# Side-chain edits in a minibinder against an HTH domain protein

The target is an HTH domain protein from Halobacteria.

Target sequence: MRTVRDDEGNRYLLLKRSAESSRVRDPETGEERHVENDALSPVEGESPLETAARGVPPNVRRVVTVAHDDRSLGLLAEIADRGPVGVRTLLDAYDLCESDLHGLLAEFRAAALIEEARVAGERGYAATEETVAALSVLRD

Starting binder sequence: NENERLNAYLANFSDAELMAAFEYLKREHPGPHAEHYERAMAFVRSGDPFKITAAKYLLGRYALRFGVDVRQFKQ

Predicted structure:
């Protein structure tokens, strides 16, 4: 199985290639259809599993790939639930060393899961709107 | 612990050394992290000490994950 794209850049899972057409699946809708082979191009550098993952909303994918264990997911959920929260408050509340906490926060920032906030004159963070929405989906 | 020692070492990295490290990661460990590397490099270019410190912690986290010896980026 491989990833292919159409002339518009839409990506599909190639299920079966025939002589003139191929059966493909849209990872976002699950719909299968036949497309002429000359309207399809192979996609290099993306596995079919990465293409299948496109059926999961982007914000949910970011959460599950970045916050991939209970401690990191718990920290992200706590930031989202508490609203804007200071770094000192996070250090005092949880049994995390400073390096572990700052490393998690930096990865969350790089993934756009949290953003800078000021809390009572301290540096802190708030969960982005997309993160709150993603966590709502995962908790439902 | 190892993470604390690594982060202490990275604290003294220059902007140029940080940029070289993230360019290396983008080249050698692409995949789903490309956007994160670009955001980290934007943090370094911003000149904001808070963002640069976050980039240093992020580099430490990726170096441990991928087994990268960060000494190679010191000038």
């Amino acid at each position: 199985m491989r990833t292919v794209r159409d002339d518009e850049g839409n990506r599909y899972l190639l299920l079966k290639r025939s002589a003139e057409s191929s059966r493909v699946r849209d990872p976002e809708t699950g719909e299968e259809r036949h497309v002429e082979n000359d309207a399809l191009s192979p996609v290099e550098g993306e596995s079919p599993l990465e293409t299948a993952a496109r059926g999961v909303p982007p914000n949910v994918r970011r959460v599950v790939t970045v916050a991939h264990d209970d401690r990191s997911l718990g920290l992200l959920a706590e930031i989202a639930d508490r609203g804007p929260v200071g770094v000192r408050t996070l250090l005092d509340a949880y049994d995390l060393c400073e390096s572990d906490l700052h490393g998690l926060l930096a990865e969350f920032r790089a993934a756009a899961l949290i953003e800078e906030a000021r809390v009572a004159g301290e540096r802190g963070y708030a969960a982005t709107e997309e993160t709150v929405a993603a966590l709502s989906v995962l908790r439902d | 612990n190892e993470n604390e020692r690594l982060n202490a070492y990275l604290a003294n990295f220059s902007d140029a050394e940080l940029m070289a490290a993230f360019e290396y990661l983008k080249r050698e460990h692409p995949g789903p992290h490309a956007e994160h590397y670009e955001r980290a490099m934007a943090f370094v270019r911003s000149g904001d000490p808070f963002k640069i410190t976050a980039a240093k912690y992020l580099l430490g986290r990726y170096a441990l994950r991928f087994g990268v010896d960060v000494r190679q980026f010191k000038q």

All structures and outcomes here are computed predictions, and none comes from a binding measurement.

## E4Q+R61A

The binder edits E4Q+R61A are predicted to be very harmful relative to the starting design, the first incumbent. Binder R61, on helix 4, lies against target G103 and L104 and forms a salt bridge with E107, while binder E4, on helix 1, only grazes the target. Alanine gives up both charge and bulk, which may explain why the mutant cannot be placed reliably, though the two edits are not tested apart.

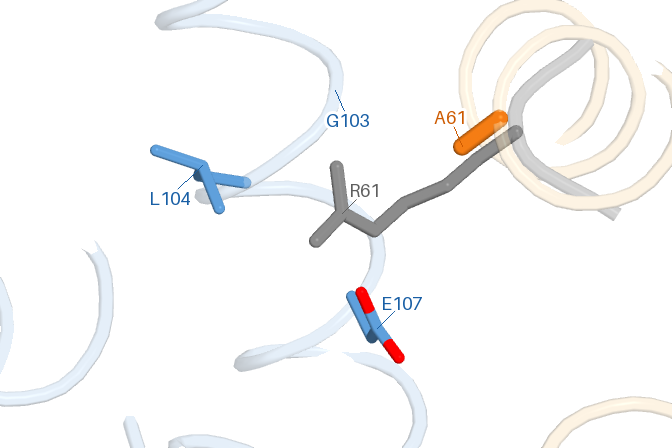
R61A beside target G103, L104 and E107, with the old side chain in gray, the new one in orange and target residues in blue. These views use one predicted model apiece and draw its polar contacts as dashes; the discussion ignores those that don't recur across predictions.

## F43R+A54Q+L58F

With F43R+A54Q+L58F, the modelled interface deteriorates sharply. In the incumbent, F43 on helix 3 rests against target R109. On helix 4, A54 sits just within reach of target A106 and R109, and L58 covers target A106, E107 and A110. No dependable complex emerges for the mutant. Plausibly the new arginine repels target R109 while the larger helix 4 side chains crowd the target helix.

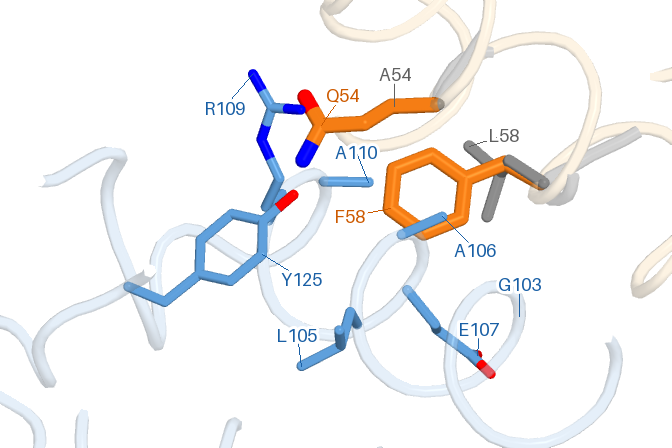
L58F and A54Q, overlaid on the incumbent's pose, near target A106, E107, R109 and A110.

## N3H+L58W

The N3H+L58W mutant is expected to be a much weaker binder. It alters both the helix 1 asparagine that hydrogen-bonds to target D100 and the leucine facing target A106 and A110. Its position on the target is uncertain, but tryptophan may be too large for the space that leucine occupies.

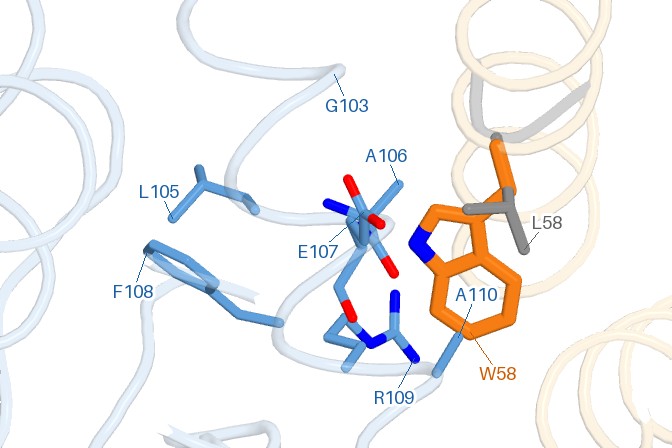
L58W, superimposed on the incumbent's pose, with target A106, E107 and A110.

## F50Y+A54L+L58G

F50Y+A54L+L58G is predicted to diminish binding greatly. Binder F50, on helix 4, lies among target R109, E116, R123 and Y125, and the edit adds a hydroxyl to its ring. Leucine adds bulk at binder position 54, while glycine removes the side chain at 58 and may loosen the helix. Any of these could contribute, and the mutant has no trustworthy placement that would distinguish them.

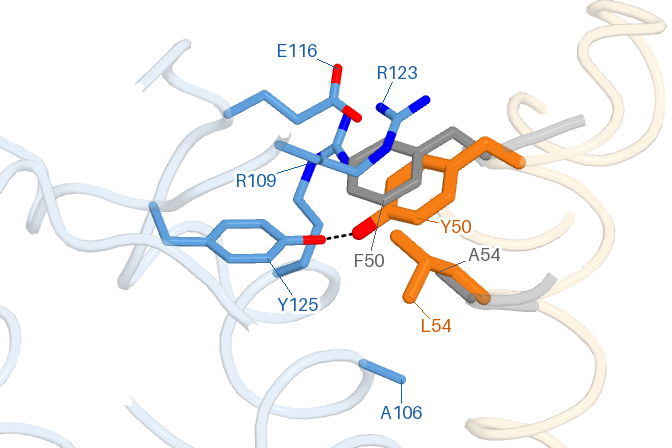
F50Y and A54L with target A106, R109, E116, R123 and Y125.

## H33Y+R61V

With H33Y+R61V, the modelled interface improves, and this mutant becomes the incumbent. On binder helix 3, H33 has no steady partner, whereas Y33 lightly touches target T65 and E107, and the neighbouring binder P32 now settles against T65. Binder V61 keeps the contact with target G103 but gives up the salt bridge to E107.

That bridge therefore appears dispensable. The gain could come from the new contact around target T65, a compact side chain opposite target G103, or both.

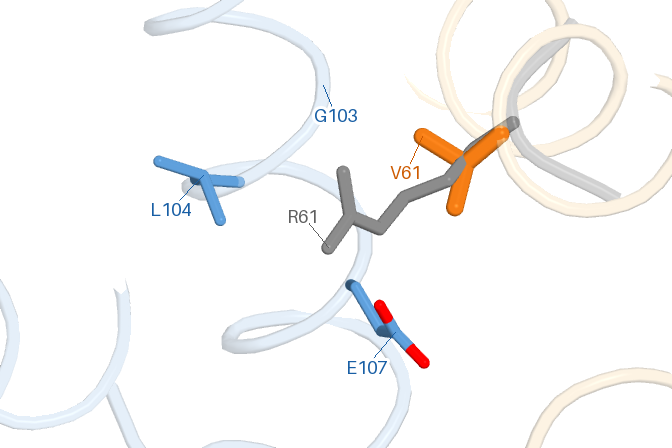
R61V opposite target G103, L104 and E107.

## N3A+H36L+F50W

N3A+H36L+F50W is predicted to be strongly harmful. Binder A3 cannot make the asparagine's hydrogen bond to target D100. On helix 3, L36 meets target A110 and A111, as the histidine does. Binder W50 reaches target R109, R123 and Y125, where the incumbent's F50 rests only on R123. Wider contact is evidently no guarantee of improvement, and the lost hydrogen bond is one possible cost.

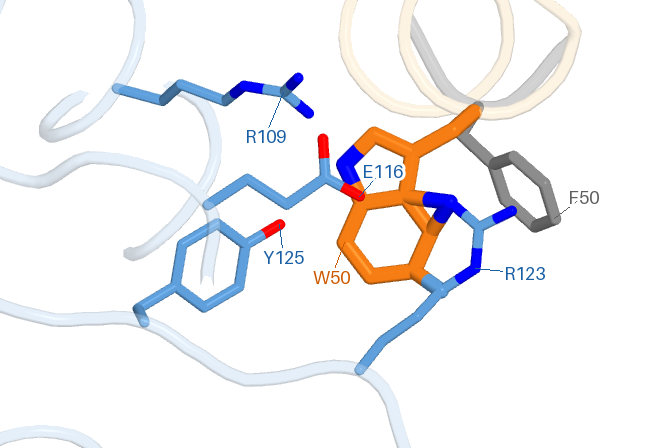
F50W among target R109, E116, R123 and Y125.

## Y33K+A54W+L58Y

A far weaker binder is expected from Y33K+A54W+L58Y. The mutant removes the aromatic ring near target T65 and puts large rings at two positions facing target A106. It finds no well-defined binding mode. Crowding is a reasonable inference, since a helix surface lined with alanines lets a partner approach closely and leaves little room between the backbones.

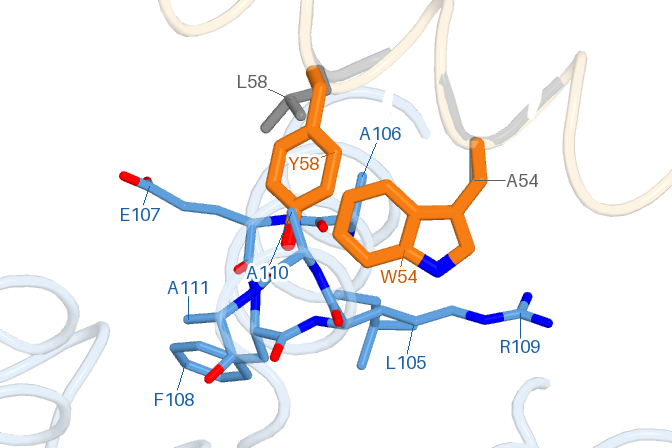
A54W and L58Y, overlaid on the incumbent's pose, along target A106, E107, R109 and A110.

## E4D+K51L

The modelled interface deteriorates severely with E4D+K51L. Shortening binder E4 ends its faint contact with target C97 and S99. On helix 4, K51 skims target R109, but L51 instead brushes target T65 and V66, because the binder sits in a different pose. Such light contacts do not explain the rearrangement.

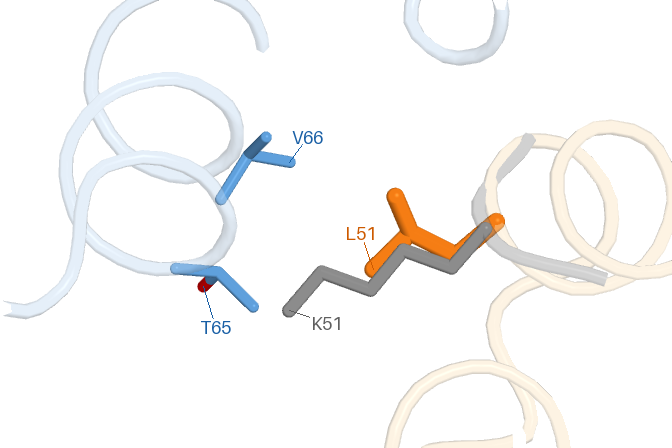
K51L near target T65 and V66, with the incumbent binder overlaid on the mutant's pose.

## F50P+A54L

F50P+A54L is predicted to be highly harmful. Proline removes the binder ring that lies against target R123 and constrains the backbone of helix 4, while leucine enlarges the side chain next to target A106. The resulting complex is too uncertain to show which edit matters more.

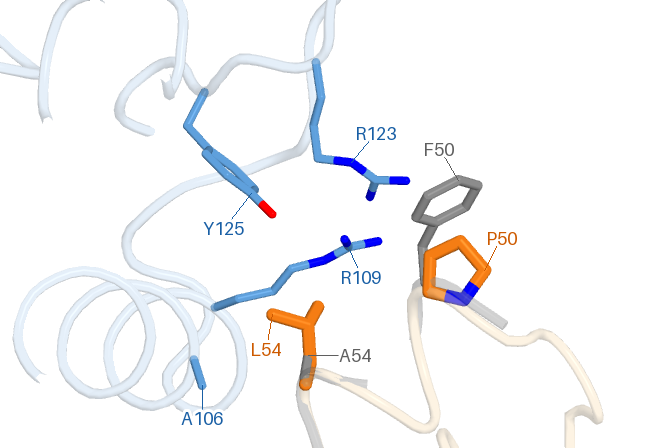
F50P and A54L beside target A106, R109, R123 and Y125.

## F43M+F50H+L58A

Predicted binding is greatly diminished by F43M+F50H+L58A. The incumbent's F43 and F50 lean on target R109 and R123 respectively, and its L58 spans target A106, E107 and A110. The mutant cannot be positioned with confidence, perhaps because it gives up nonpolar surface at all of these sites at once.

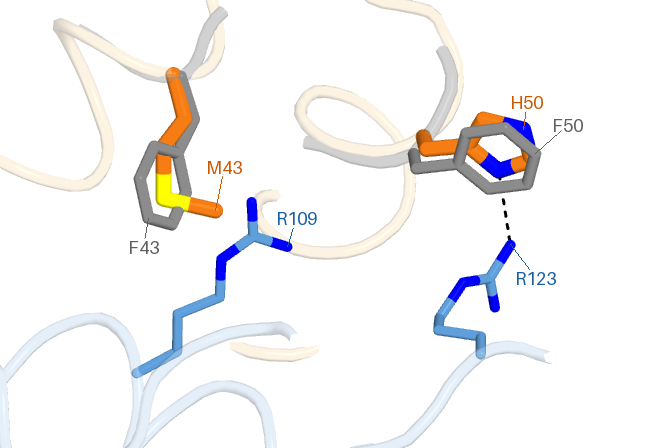
F50H and F43M with target R109 and R123.

## E4S+F50E+Y57T

E4S+F50E+Y57T is predicted to boost binding, and all three edits pass into the new incumbent. Binder E50 still lies along target R123 and now forms salt bridges with both R109 and R123. The two arginines plausibly outweigh the like charge of nearby target E116.

On helix 4, binder T57 retains the tyrosine's contact with target H102 and adds A106. Binder S4 has no steady partner, and the hydrogen bonds from binder N3 and N7 to target D100 and S99 disappear. The new charge pairing is the likeliest compensation, although it is not tested alone.

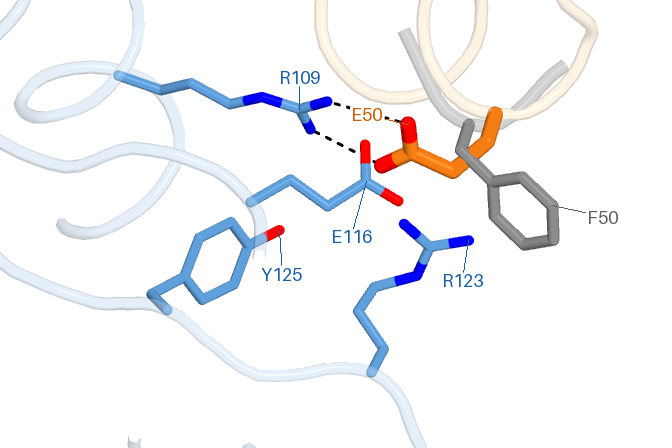
F50E among target R109, E116, R123 and Y125.

## E50F+L58A

The E50F+L58A mutant is expected to be a weaker binder. The restored phenylalanine touches target R109, E116 and R123 but cannot form salt bridges. Binder A58 keeps only target A106 among the leucine's partners, and binder Y62 loses a hydrogen bond to target E107. New contacts from binder R39 to target A112 and from binder A54 to target R109 do not make up the difference. The result fits a preference for glutamate at position 50, without separating the edits.

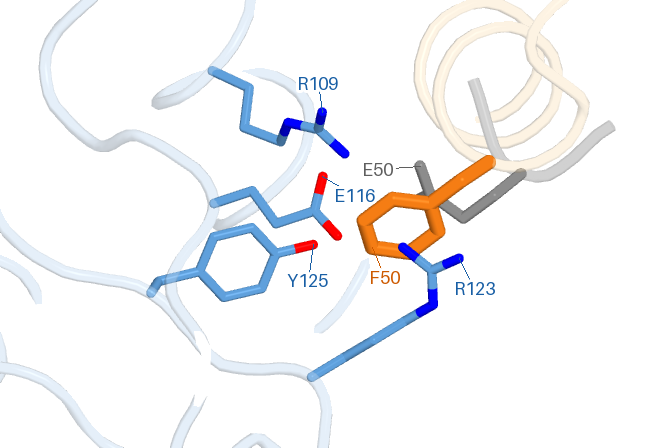
E50F with target R109, E116, R123 and Y125.

## Y33W+R39K+E50K

Y33W+R39K+E50K is predicted to be very harmful. In the incumbent, Y33 rests on target T65, and R39 on helix 3 hydrogen-bonds to the backbone of target A110. Both contacts may suffer, but the clearest chemical conflict is a lysine at binder position 50, facing target R109 and R123. Repulsion remains an inference, as the mutant has no reliable placement.

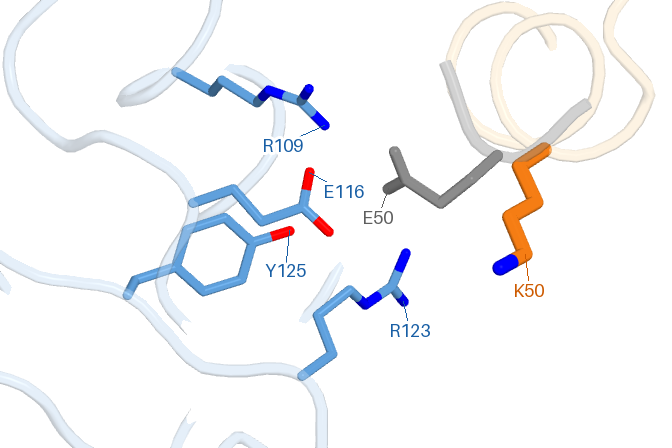
E50K beside target R109, E116, R123 and Y125.

## T57Y+L58A

T57Y+L58A is predicted to be helpful, and the mutant takes over as incumbent. Binder Y57 meets target H102 without the threonine's contact to A106, and binder A58 touches only A106. Binder Y62 again loses its hydrogen bond to target E107, but binder V61 now reaches that glutamate, and binder N3 recovers its bond to target D100.

L58A thus appears in both losing and winning mutants. Alanine may suit this position when E50 and Y57 are present, or it may simply be tolerated while the tyrosine supplies the gain.

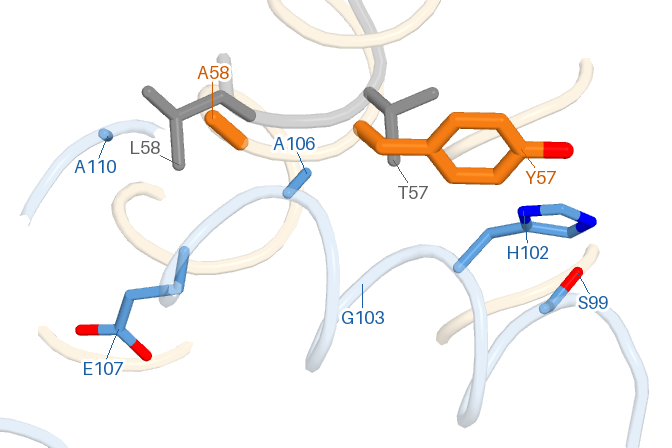
T57Y and L58A facing target H102, A106, E107 and A110.

## S4E+V44I+A54L

Under S4E+V44I+A54L, the modelled interface deteriorates greatly. In this incumbent S4 hydrogen-bonds to target S99, which E4 merely grazes. Binder position 44, on helix 3, has no lasting target contact with either side chain. Binder L54 presses more fully on target A106 and R109 than alanine does, and binder E50 loses its salt bridge to R109, suggesting that the leucine intrudes on that pair. A new hydrogen bond from binder R65 to target H68 does not offset the losses.

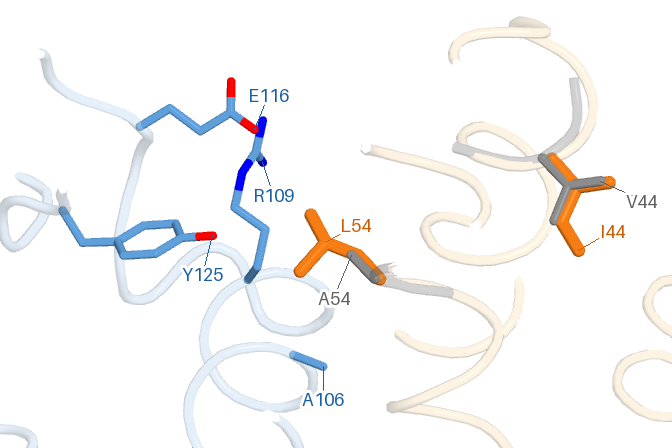
A54L and V44I with target A106, R109, E116 and Y125.

## V61Y+R65K

V61Y+R65K is expected to give a much weaker binder. Binder Y61 keeps the valine's contacts with target G103 and E107 and adds a hydrogen bond to E107. A turn further along helix 4, however, the salt bridge from R65 to target E107 is gone, and K65 only brushes target H68. The tyrosine may compete for the glutamate, or lysine may lack the reach and geometry of arginine.

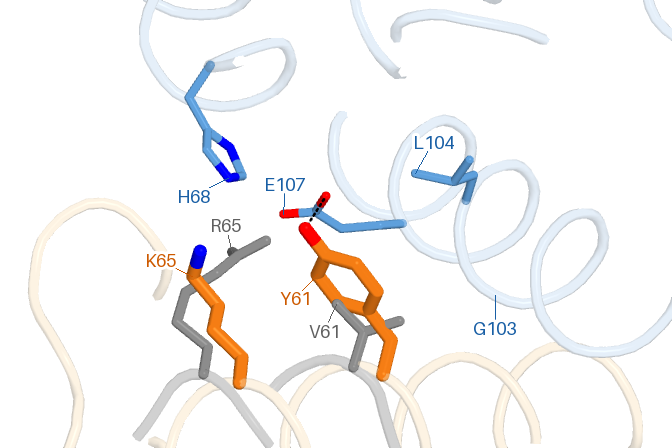
V61Y and R65K near target H68, G103, L104 and E107.

## N7K+H36R+F43D

N7K+H36R+F43D is predicted to diminish binding drastically. Charged side chains replace binder N7, which hydrogen-bonds to target S99, binder H36, which covers target A110 and A111, and binder F43, which lies against target R109. No convincing complex results. Arginine may fit poorly over the alanines, and any attraction between the aspartate and target R109 is not enough to rescue the combination.

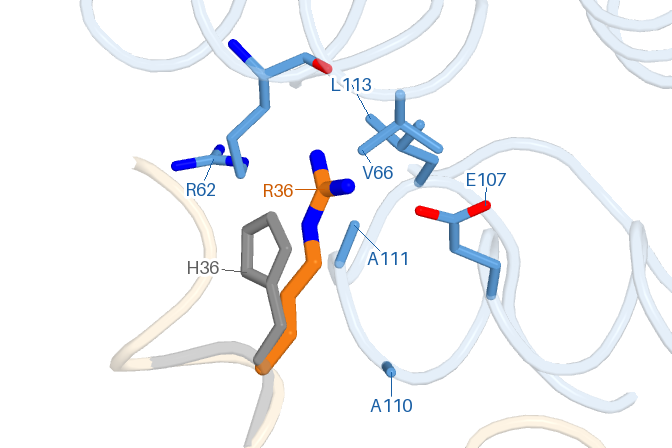
H36R, superimposed on the incumbent's pose, near target R62, V66, E107, A110 and A111.

## The final design and the target's preferences

The best design is the incumbent left by T57Y+L58A. It differs from the start by E4S+H33Y+F50E+L58A+R61V, has a confidently modelled interface, and is expected to be a much stronger binder.

Final sequence: NENSRLNAYLANFSDAELMAAFEYLKREHPGPYAEHYERAMAFVRSGDPEKITAAKYALGVYALRFGVDVRQFKQ

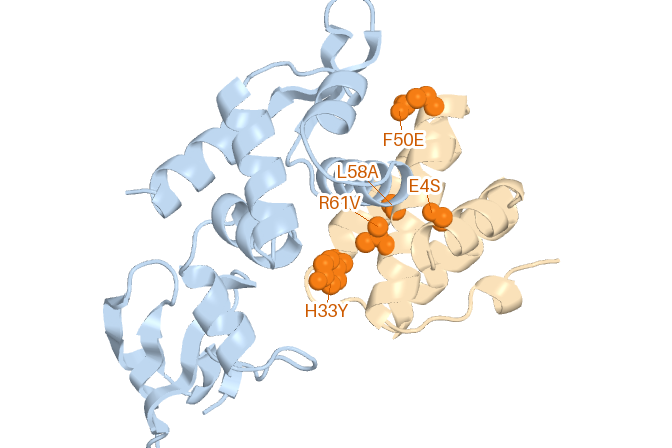
The whole final complex, with the target in pale blue, the binder in pale orange and the side chains that differ from the start as orange spheres.

Because every mutant combines edits, preferences at single positions are inferred. At the centre, the predictions favor compact side chains on binder helix 4: alanines at 54 and 58 near target A106, and valine at 61 over target G103 and E107. Beside them, binder Y57 lies against target H102. Complementary charges flank this patch, with binder E50 bridging target R109 and R123, and binder R65 pairing with target E107, which binder Y62 also touches.

On binder helix 3, the favored arrangement has Y33 and the preceding loop residue P32 against target T65, H36 over target A110 and A111, R39 bonded to the backbone of target A110, and F43 against target R109. On binder helix 1, the small, neutral polar residues N3, S4 and N7 supply hydrogen bonds to target S99 and D100.

The predictions disfavor binders that enlarge position 54, put an aromatic ring or glycine at 58, place a positive charge at 50, replace F43, or give up the salt bridge made by R65.